# A nanobody against a PqqD family protein, mutation by mutation

The target, a PqqD family protein from Thomasclavelia: MKIKPGFIIRKLADNYVVVPVNNQNEFQGMIQLNQTGAFIWQQLEAGKNEDEILSLMLEKYEISLEKAKEDITLFIEKLRKDNLIDE

The starting nanobody (VHH): QVQLVESGGGLVQAGGSLRLSCAASGFTISGYDMHWYRQAPGKEREWVAAINGIDGSTHYADSVKGRFTISRDNAKNTVYLQMNSLKPEDTAVYYCNVEDGPPDSPSLAYWGQGTQVTVSA

The predicted pose of the binder on its target:
């Protein structure tokens, strides 16, 4: 699974901003991500699976296995529900 | 797909009124905190108003208290900003926003493209 094509992510101050590049009428506006949301987003852009993302999050953050799994699962499901993921 | 679309902006003389709308699709606004922000040219985006998703309580920046009123219509899935006694310093692009997620978890916020309000002297 991967983030749908046609988005650009940029860091602005303390946040990340995602804007459409090639999307004409499906999405209008802007997505703002916090640092951990942007981390997961960027791994999905690189084609990482959930297990790979989990390993990377446990290396990068002081977070329990249970919390990391829950965070990844819930965030990916939100992206999928919002039609931002290509399967 | 989640989308927020602002409308109702325009050119108005000082002392006038405008009503902005933020139509939401892809989610139900009931239960979510909804916000208005504004950004004047060359300035940082500033918070204007909020409506609590659960109890419907409203909150305002000091610069707009008594002049602006945020409200919502759950049946139309729309948030409103009634702006009265407008001043030239209210000139800005007005944005609607919804946030979801606690600060210690991955979080995502959606913003609309904004609607221009211009208040002439």
């Amino acid at each position: 699974m991967k983030i749908k094509p046609g988005f650009i992510i940029r860091k602005l101050a303390d946040n990340y901003v995602v804007v459409p590049v090639n999307n004409q009428n499906e999405f209008q506006g802007m997505i703002q991500l916090n640092q951990t949301g942007a981390f997961i987003w960027q791994q999905l852009e690189a084609g990482k699976n959930e297990d790979e993302i989990l390993s990377l999050m446990l290396e990068k953050y002081e977070i329990s296995l249970e919390k990391a799994k829950e965070d990844i699962t819930l965030f990916i499901e939100k992206l999928r529900k919002d039609n931002l993921i290509d399967e | 797909q989640v989308q927020l679309v602002e409308s109702g902006g325009g050119l108005v003389q000082a002392g006038g009124s405008l009503r902005l709308s933020c139509a939401a699709s892809g989610f139900t606004i009931s239960g979510y905190d909804m916000h208005w922000y504004r950004q004047a040219p060359g300035k940082e985006r500033e918070w204007v108003a909020a409506i609590n998703g659960i109890d419907g309580s409203t909150h305002y920046a000091d610069s707009v208290k008594g002049r602006f009123t945020i409200s919502r219509d759950n049946a139309k899935n729309t948030v409103y900003l009634q702006m009265n006694s407008l001043k030239p310093e209210d000139t800005a692009v007005y944005y609607c926003n919804v946030e979801d997620g606690p600060p210690d978890s991955p979080s995502l916020a959606y913003w609309g493209q904004g609607t221009q309000v211009t208040v002439s002297a």

The target's site combines a strand, Met30 to Leu33, its flanking loops, and a helical face bearing Lys67, Asp71, Phe75, Lys78 and Asp82. The nanobody pairs backbone to backbone with the strand and lays its CDR3 loop against the helices. Numbering is sequential along each chain, without an antibody scheme.

All structures and binding effects described here are computed rather than measured. Each mutant is made from, and compared with, the best design so far, called the working design.

## CDR3 between strand and helix

The first mutant changes proline 106 to valine in CDR3, where the proline rests against the target's Thr36, Ile40, Asp71 and Phe75. Predicted binding is much weaker. Valine keeps these contacts except Ile40. With the surrounding loop as it stands, that contact or the stiffness of the proline ring may matter.

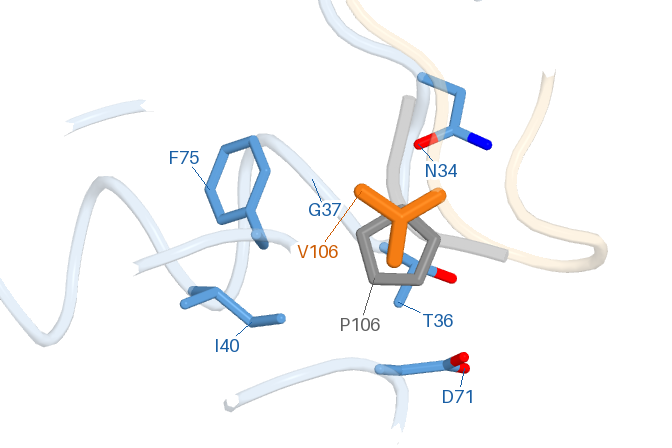
Proline 106 to valine near target Thr36, Ile40, Asp71 and Phe75, with the old side chain gray, the new one orange and target residues blue. Throughout, dashed lines are the polar contacts of just the one model drawn; the text follows the consensus of the predictions, so the two can differ.

Next come serine 105 to aspartate and leucine 108 to phenylalanine. The serine hydrogen-bonds to target Lys67 and Asp71, and through its backbone to Asn34; the leucine lies against target Ile31, Leu33 and Lys78. This mutant is expected to be a much weaker binder. It has no reliable modelled position, but repulsion from Asp71 and crowding by the ring are both plausible.

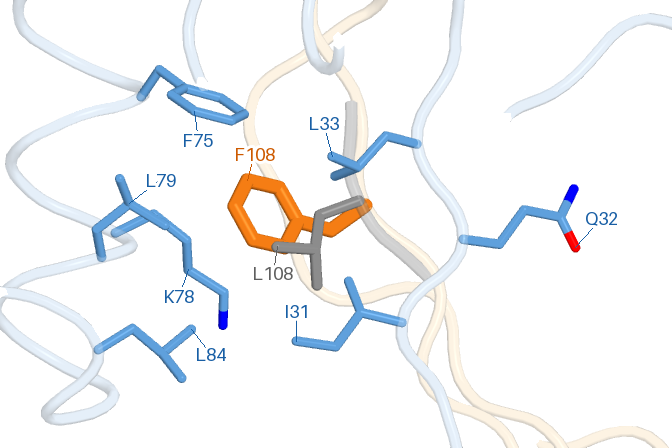
Leucine 108 to phenylalanine among target Ile31, Leu33, Phe75 and Lys78.

Leucine 108 to phenylalanine is then paired with alanine 109 to arginine, at a residue whose backbone bonds to that of target Gln32. Predicted binding is again far weaker, and the complex is uncertain. The shared phenylalanine is a suspect, though it is never tested alone.

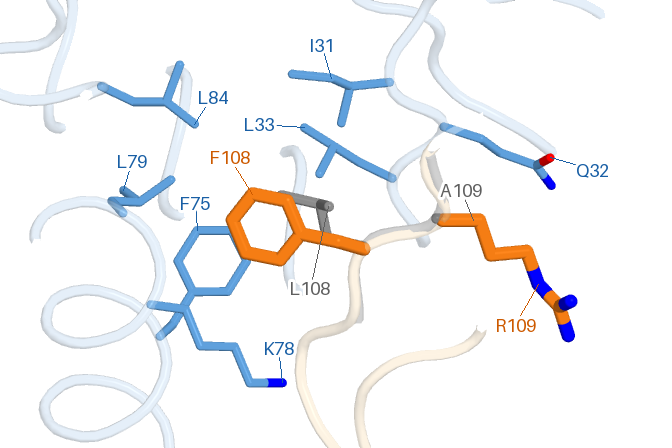
Leucine 108 to phenylalanine and alanine 109 to arginine beside target Ile31, Gln32 and Leu33.

Another mutant combines serine 107 to glycine with leucine 108 to isoleucine. Ser107 holds target Asn34 through both backbone and hydroxyl. The prediction is weaker binding. Glycine keeps only the backbone bonds, isoleucine keeps leucine's partners and adds target Phe75, and binder Asp104 gains a salt bridge to target Lys67. The missing hydroxyl may outweigh these gains.

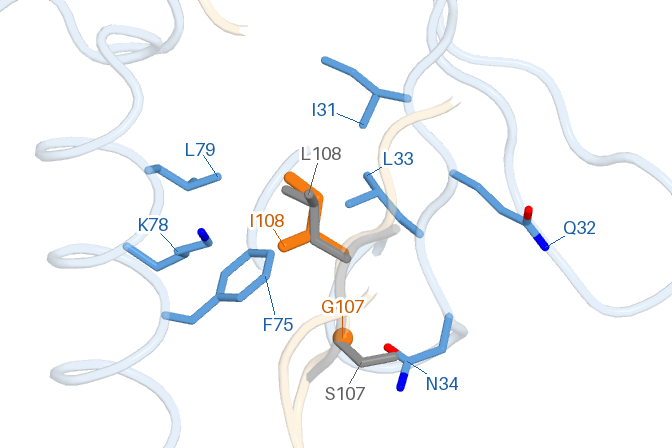
Serine 107 to glycine and leucine 108 to isoleucine with target Leu33, Asn34 and Phe75.

At the same positions, the next mutations are serine 107 to tyrosine and leucine 108 to tryptophan. A much weaker binder is expected. No dependable arrangement emerges, perhaps because the large rings cannot fit between strand and helix.

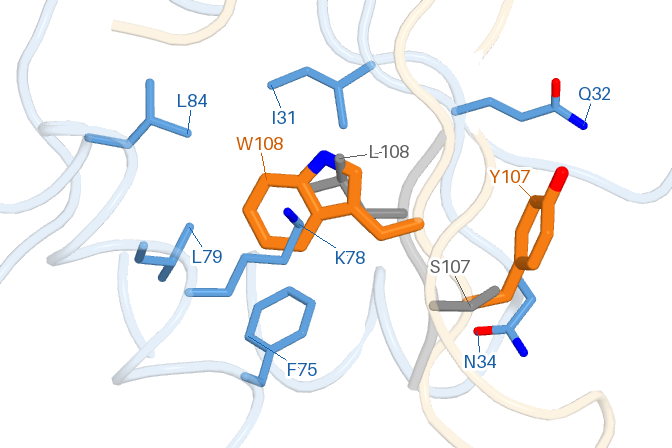
Serine 107 to tyrosine and leucine 108 to tryptophan near target Ile31, Asn34 and Phe75.

Serine 107 to asparagine and leucine 108 to asparagine follow. Predicted binding falls steeply, with no trustworthy contacts to inspect. Asparagine is close to leucine in size, so a polar amide in greasy surroundings is a likely problem.

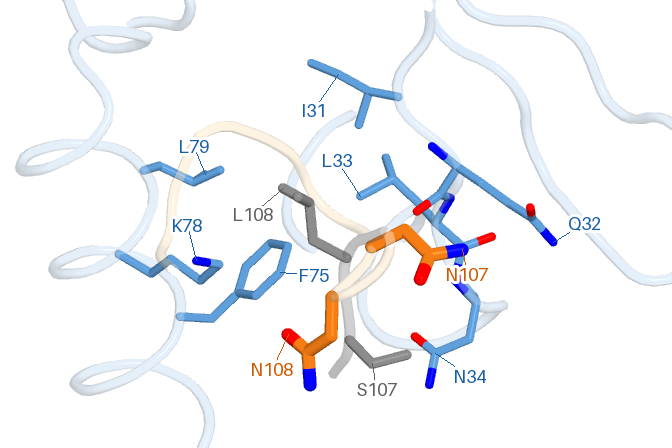
Serine 107 and leucine 108 to asparagine, laid onto the working design's pose beside target Leu33, Asn34 and Phe75.

## CDR3 along the helical face and Asn34

Proline 103 to asparagine alters a residue that only grazes target Asn34. Predicted binding is weaker. Asparagine grazes it too, so the contacts do not explain the difference.

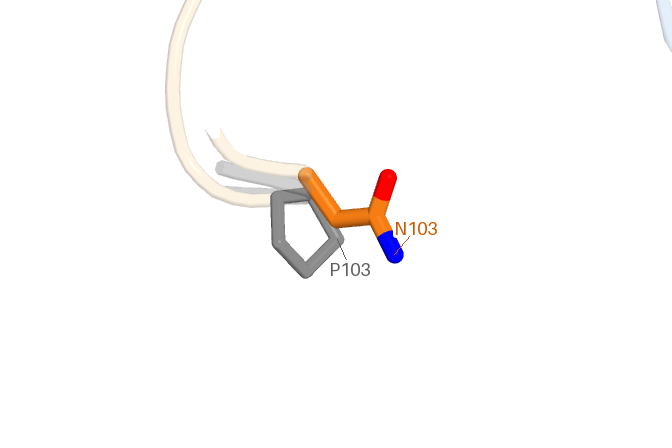
Proline 103 to asparagine, with no target residue close enough to draw.

Aspartate 100 to glutamate lengthens a side chain that forms a salt bridge with target Lys78. Predicted binding is essentially unchanged, and the starting design stays. Glutamate keeps the bridge and leans on the lysine, while binder Gln3 trades its bond with target Gln28 for the backbone of Glu26. The two acids seem interchangeable here.

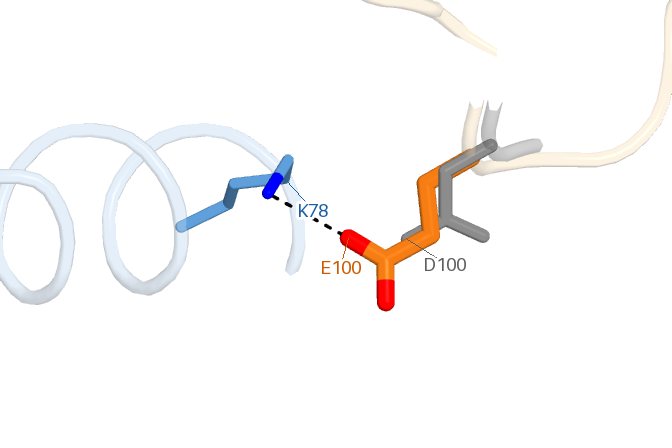
Aspartate 100 to glutamate beside target Lys78.

Serine 105 to aspartate now joins leucine 108 to asparagine, altering the partners of target Asp71 and Leu33 respectively. The mutant is expected to bind far more weakly. Its placement is unresolved; opposing acids, lost hydrophobic packing or both could be responsible.

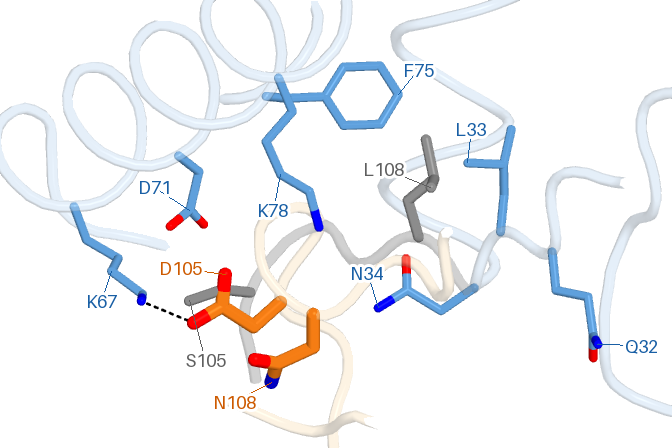
Serine 105 to aspartate and leucine 108 to asparagine with target Leu33, Lys67 and Asp71.

Serine 105 to isoleucine and proline 106 to glycine replace neighbours that both touch target Asp71. Modelled binding is weaker. Isoleucine lies against target Ile63, Lys67, Ala68 and Asp71, while glycine offers just a backbone bond to Thr36. Binder Ser107 loses its side-chain bond to target Asn34, and binder Asp104 bridges to Lys67 but approaches the like-charged Asp71. The loop appears to rearrange at a net cost.

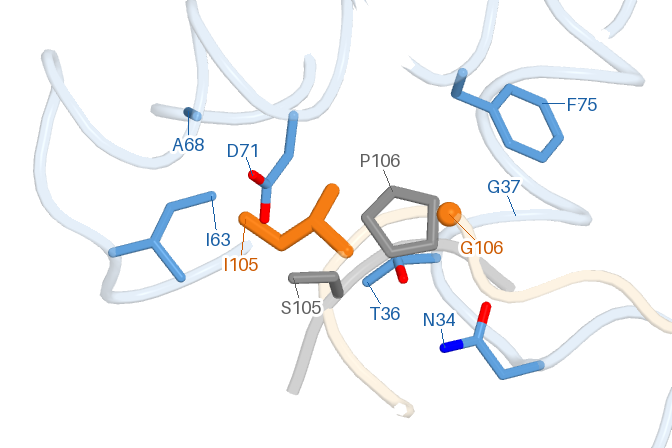
Serine 105 to isoleucine and proline 106 to glycine near target Thr36, Ile63, Ala68 and Asp71.

Serine 107 to glycine, now alone, removes the hydroxyl that bonds to target Asn34. A weaker binder is predicted. The backbone bonds survive and binder Leu108 reaches target Phe75, which suggests that side-chain contact with Asn34, or a backbone less flexible than glycine's, is useful.

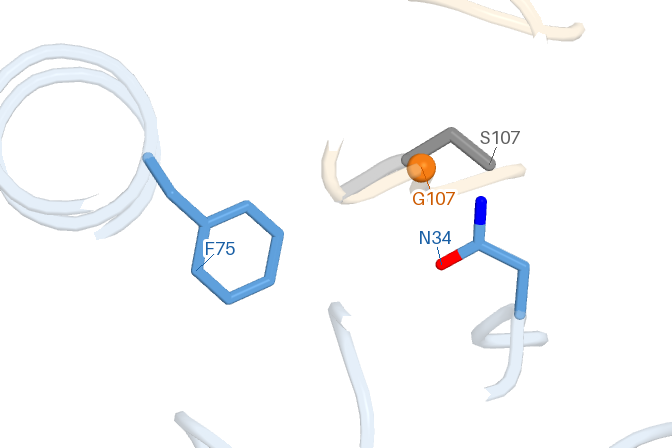
Serine 107 to glycine with target Asn34 and Phe75.

## CDR1 and CDR3 around Lys78

In CDR1, phenylalanine 27 to glutamine changes a binder residue with no lasting target contact. Predicted binding is stronger, and this becomes the working design. Glutamine hydrogen-bonds to target Lys78, although binder Gln3 loses its bond to Gln28. A neutral amide probably suits the lysine's charged tip better than a ring does.

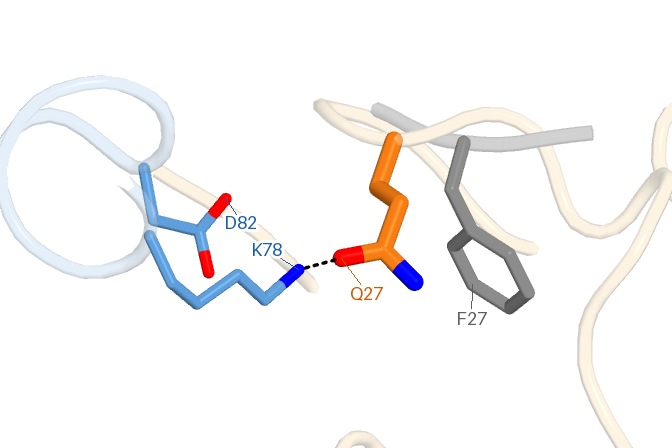
Phenylalanine 27 to glutamine near target Lys78 and Asp82.

Tyrosine 32 to arginine in CDR1 comes with proline 103 to leucine; the old residues only brush target Lys78 and Asn34 respectively. This is expected to be a weaker binder. Arginine forms a salt bridge with target Asp82, and leucine adds little. Among other shifts, binder Gln27 and Leu108 lose Lys78 and binder Val2 loses Asp82, so the bridge may displace more than it supplies.

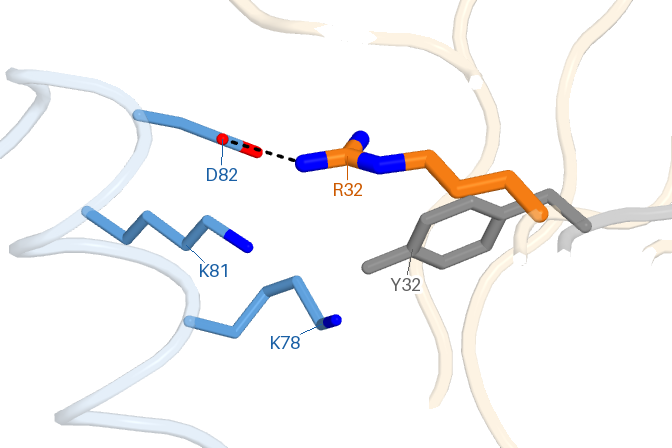
Tyrosine 32 to arginine beside target Lys78, Lys81 and Asp82.

Aspartate 100 to valine and serine 107 to arginine replace the acid paired with target Lys78 and the hydroxyl bonded to Asn34. Predicted binding strengthens, and both mutations join Gln27 in the working design. Valine rests against Lys78, while arginine lies along Asn34 and keeps the backbone bonds. Packing can apparently stand in for these polar contacts, though neither mutation can be credited separately.

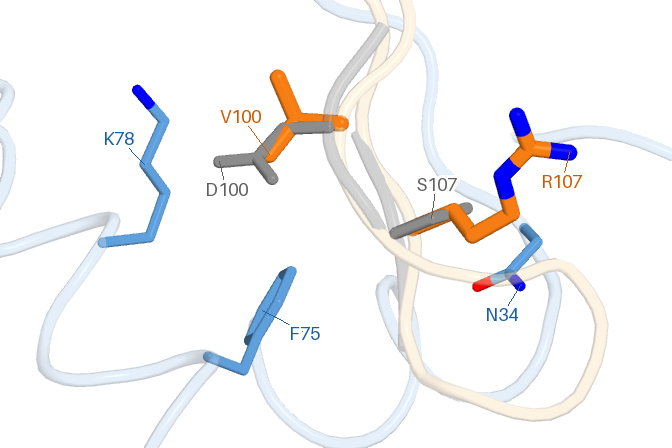
Aspartate 100 to valine and serine 107 to arginine with target Asn34, Phe75 and Lys78.

## The strand edge and the helical face

Glutamine 27 to glutamate is combined with alanine 109 to leucine. The glutamine bonds to target Lys78, and the alanine pairs with the backbone of Gln32. Predicted binding is much weaker. Glutamate makes a salt bridge to Lys78 but sits near target Asp82, and leucine keeps the pairing without adding contacts. Charge repulsion or bulk beside the strand could be the cause.

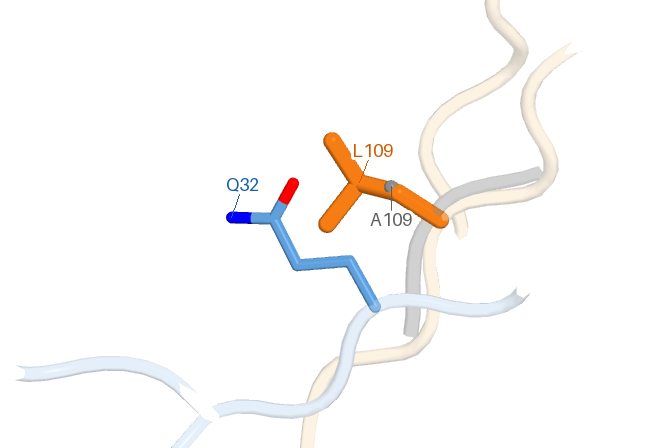
Alanine 109 to leucine beside target Gln32.

Next are aspartate 104 to serine and alanine 109 to glycine. In the working design, Asp104 has a salt bridge and a backbone bond to target Lys67. A far weaker binder is expected. Both positions retain their backbone bonds, but the bridge disappears, and glycine may loosen the paired strand.

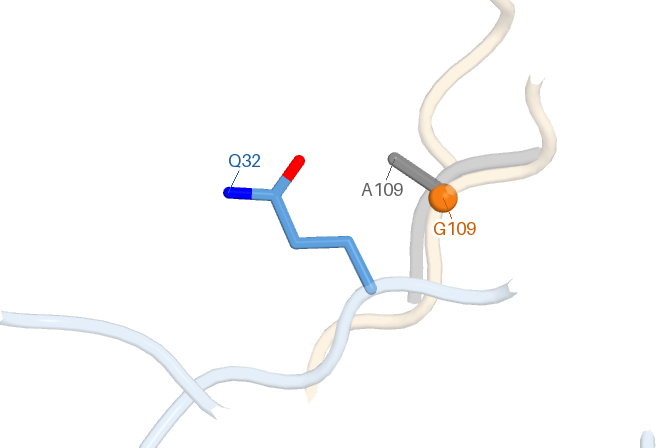
Alanine 109 to glycine beside target Gln32.

Proline 103 to asparagine and proline 106 to valine now come together. The former proline skims target Asn34, and the latter contacts Thr36, Ile40, Asp71 and Phe75. Predicted binding is stronger, and both enter the working design, although each alone is unfavorable in the starting design. Valine again loses Ile40, but Asn103 now bonds to target Asp71 and touches Leu74, while binder Pro102 settles against Leu74 and Phe75. Removing both prolines may let the loop reshape, possibly helped by the mutations already carried forward.

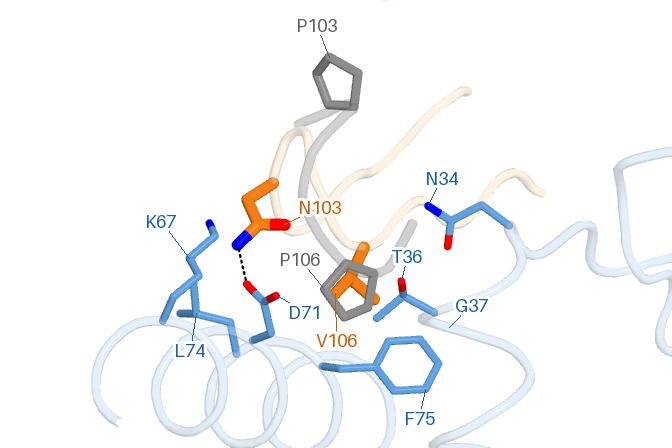
Proline 103 to asparagine and proline 106 to valine near target Thr36, Asp71, Leu74 and Phe75.

Serine 105 to histidine accompanies tyrosine 110 to tryptophan. The serine bonds to target Lys67 and Asp71; the tyrosine lies against target Phe27 and Ile31 and bonds to Asp82. Predicted binding drops sharply. Both replacements touch the old partners, and tryptophan adds target Leu84, but the side-chain hydrogen bonds vanish, as does binder Gln1's bond to the backbone of target Phe27. Extra bulk seems a poor substitute for them.

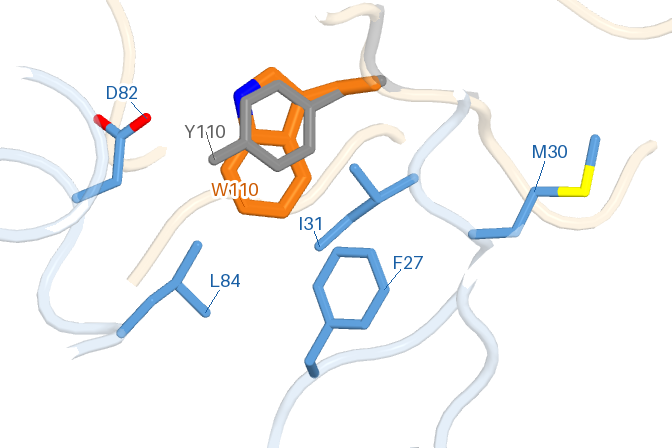
Tyrosine 110 to tryptophan among target Phe27, Ile31, Asp82 and Leu84.

## The whole interface

The best design carries Gln27, Val100, Asn103, Val106 and Arg107. Its complex is modelled with confidence, and its predicted binding is much stronger than that of the start.

Its sequence: QVQLVESGGGLVQAGGSLRLSCAASGQTISGYDMHWYRQAPGKEREWVAAINGIDGSTHYADSVKGRFTISRDNAKNTVYLQMNSLKPEDTAVYYCNVEVGPNDSVRLAYWGQGTQVTVSA

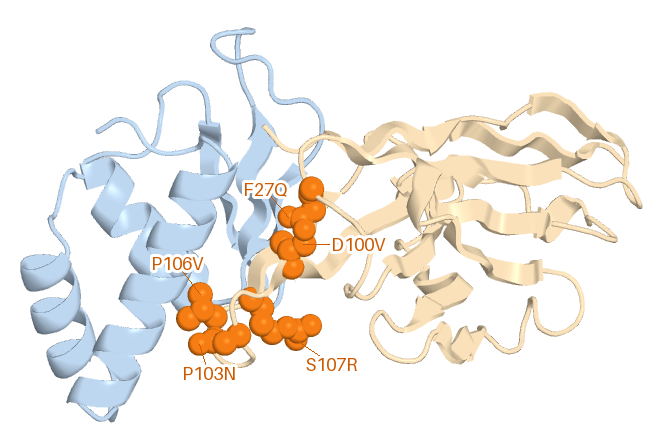
The final complex, with the target pale blue, the binder pale orange and side chains that differ from the start as orange spheres.

The predictions favor a binder whose residues 107, 109 and 111 pair with the backbones of target Asn34, Gln32 and Met30. Along this stretch they favor a side chain at 107 that reaches Asn34, leucine at 108 against Ile31 and Leu33, alanine at 109, and tyrosine at 110 to bond with Asp82.

On the helical face, they favor a small hydroxyl at binder position 105 for target Lys67 and Asp71, and a neutral amide at 27 for Lys78. Position 100 need not be acidic, at least alongside Arg107, and Asn103 with Val106 is favored as a pair that brings the loop onto target Leu74.

Glycine at binder position 107 is disfavored. On the less certain evidence of paired mutations, it also seems best to avoid aromatic or polar residues at 108, larger replacements for Ser105 and Tyr110, loss of Asp104, and new acids close to target Asp71 or Asp82.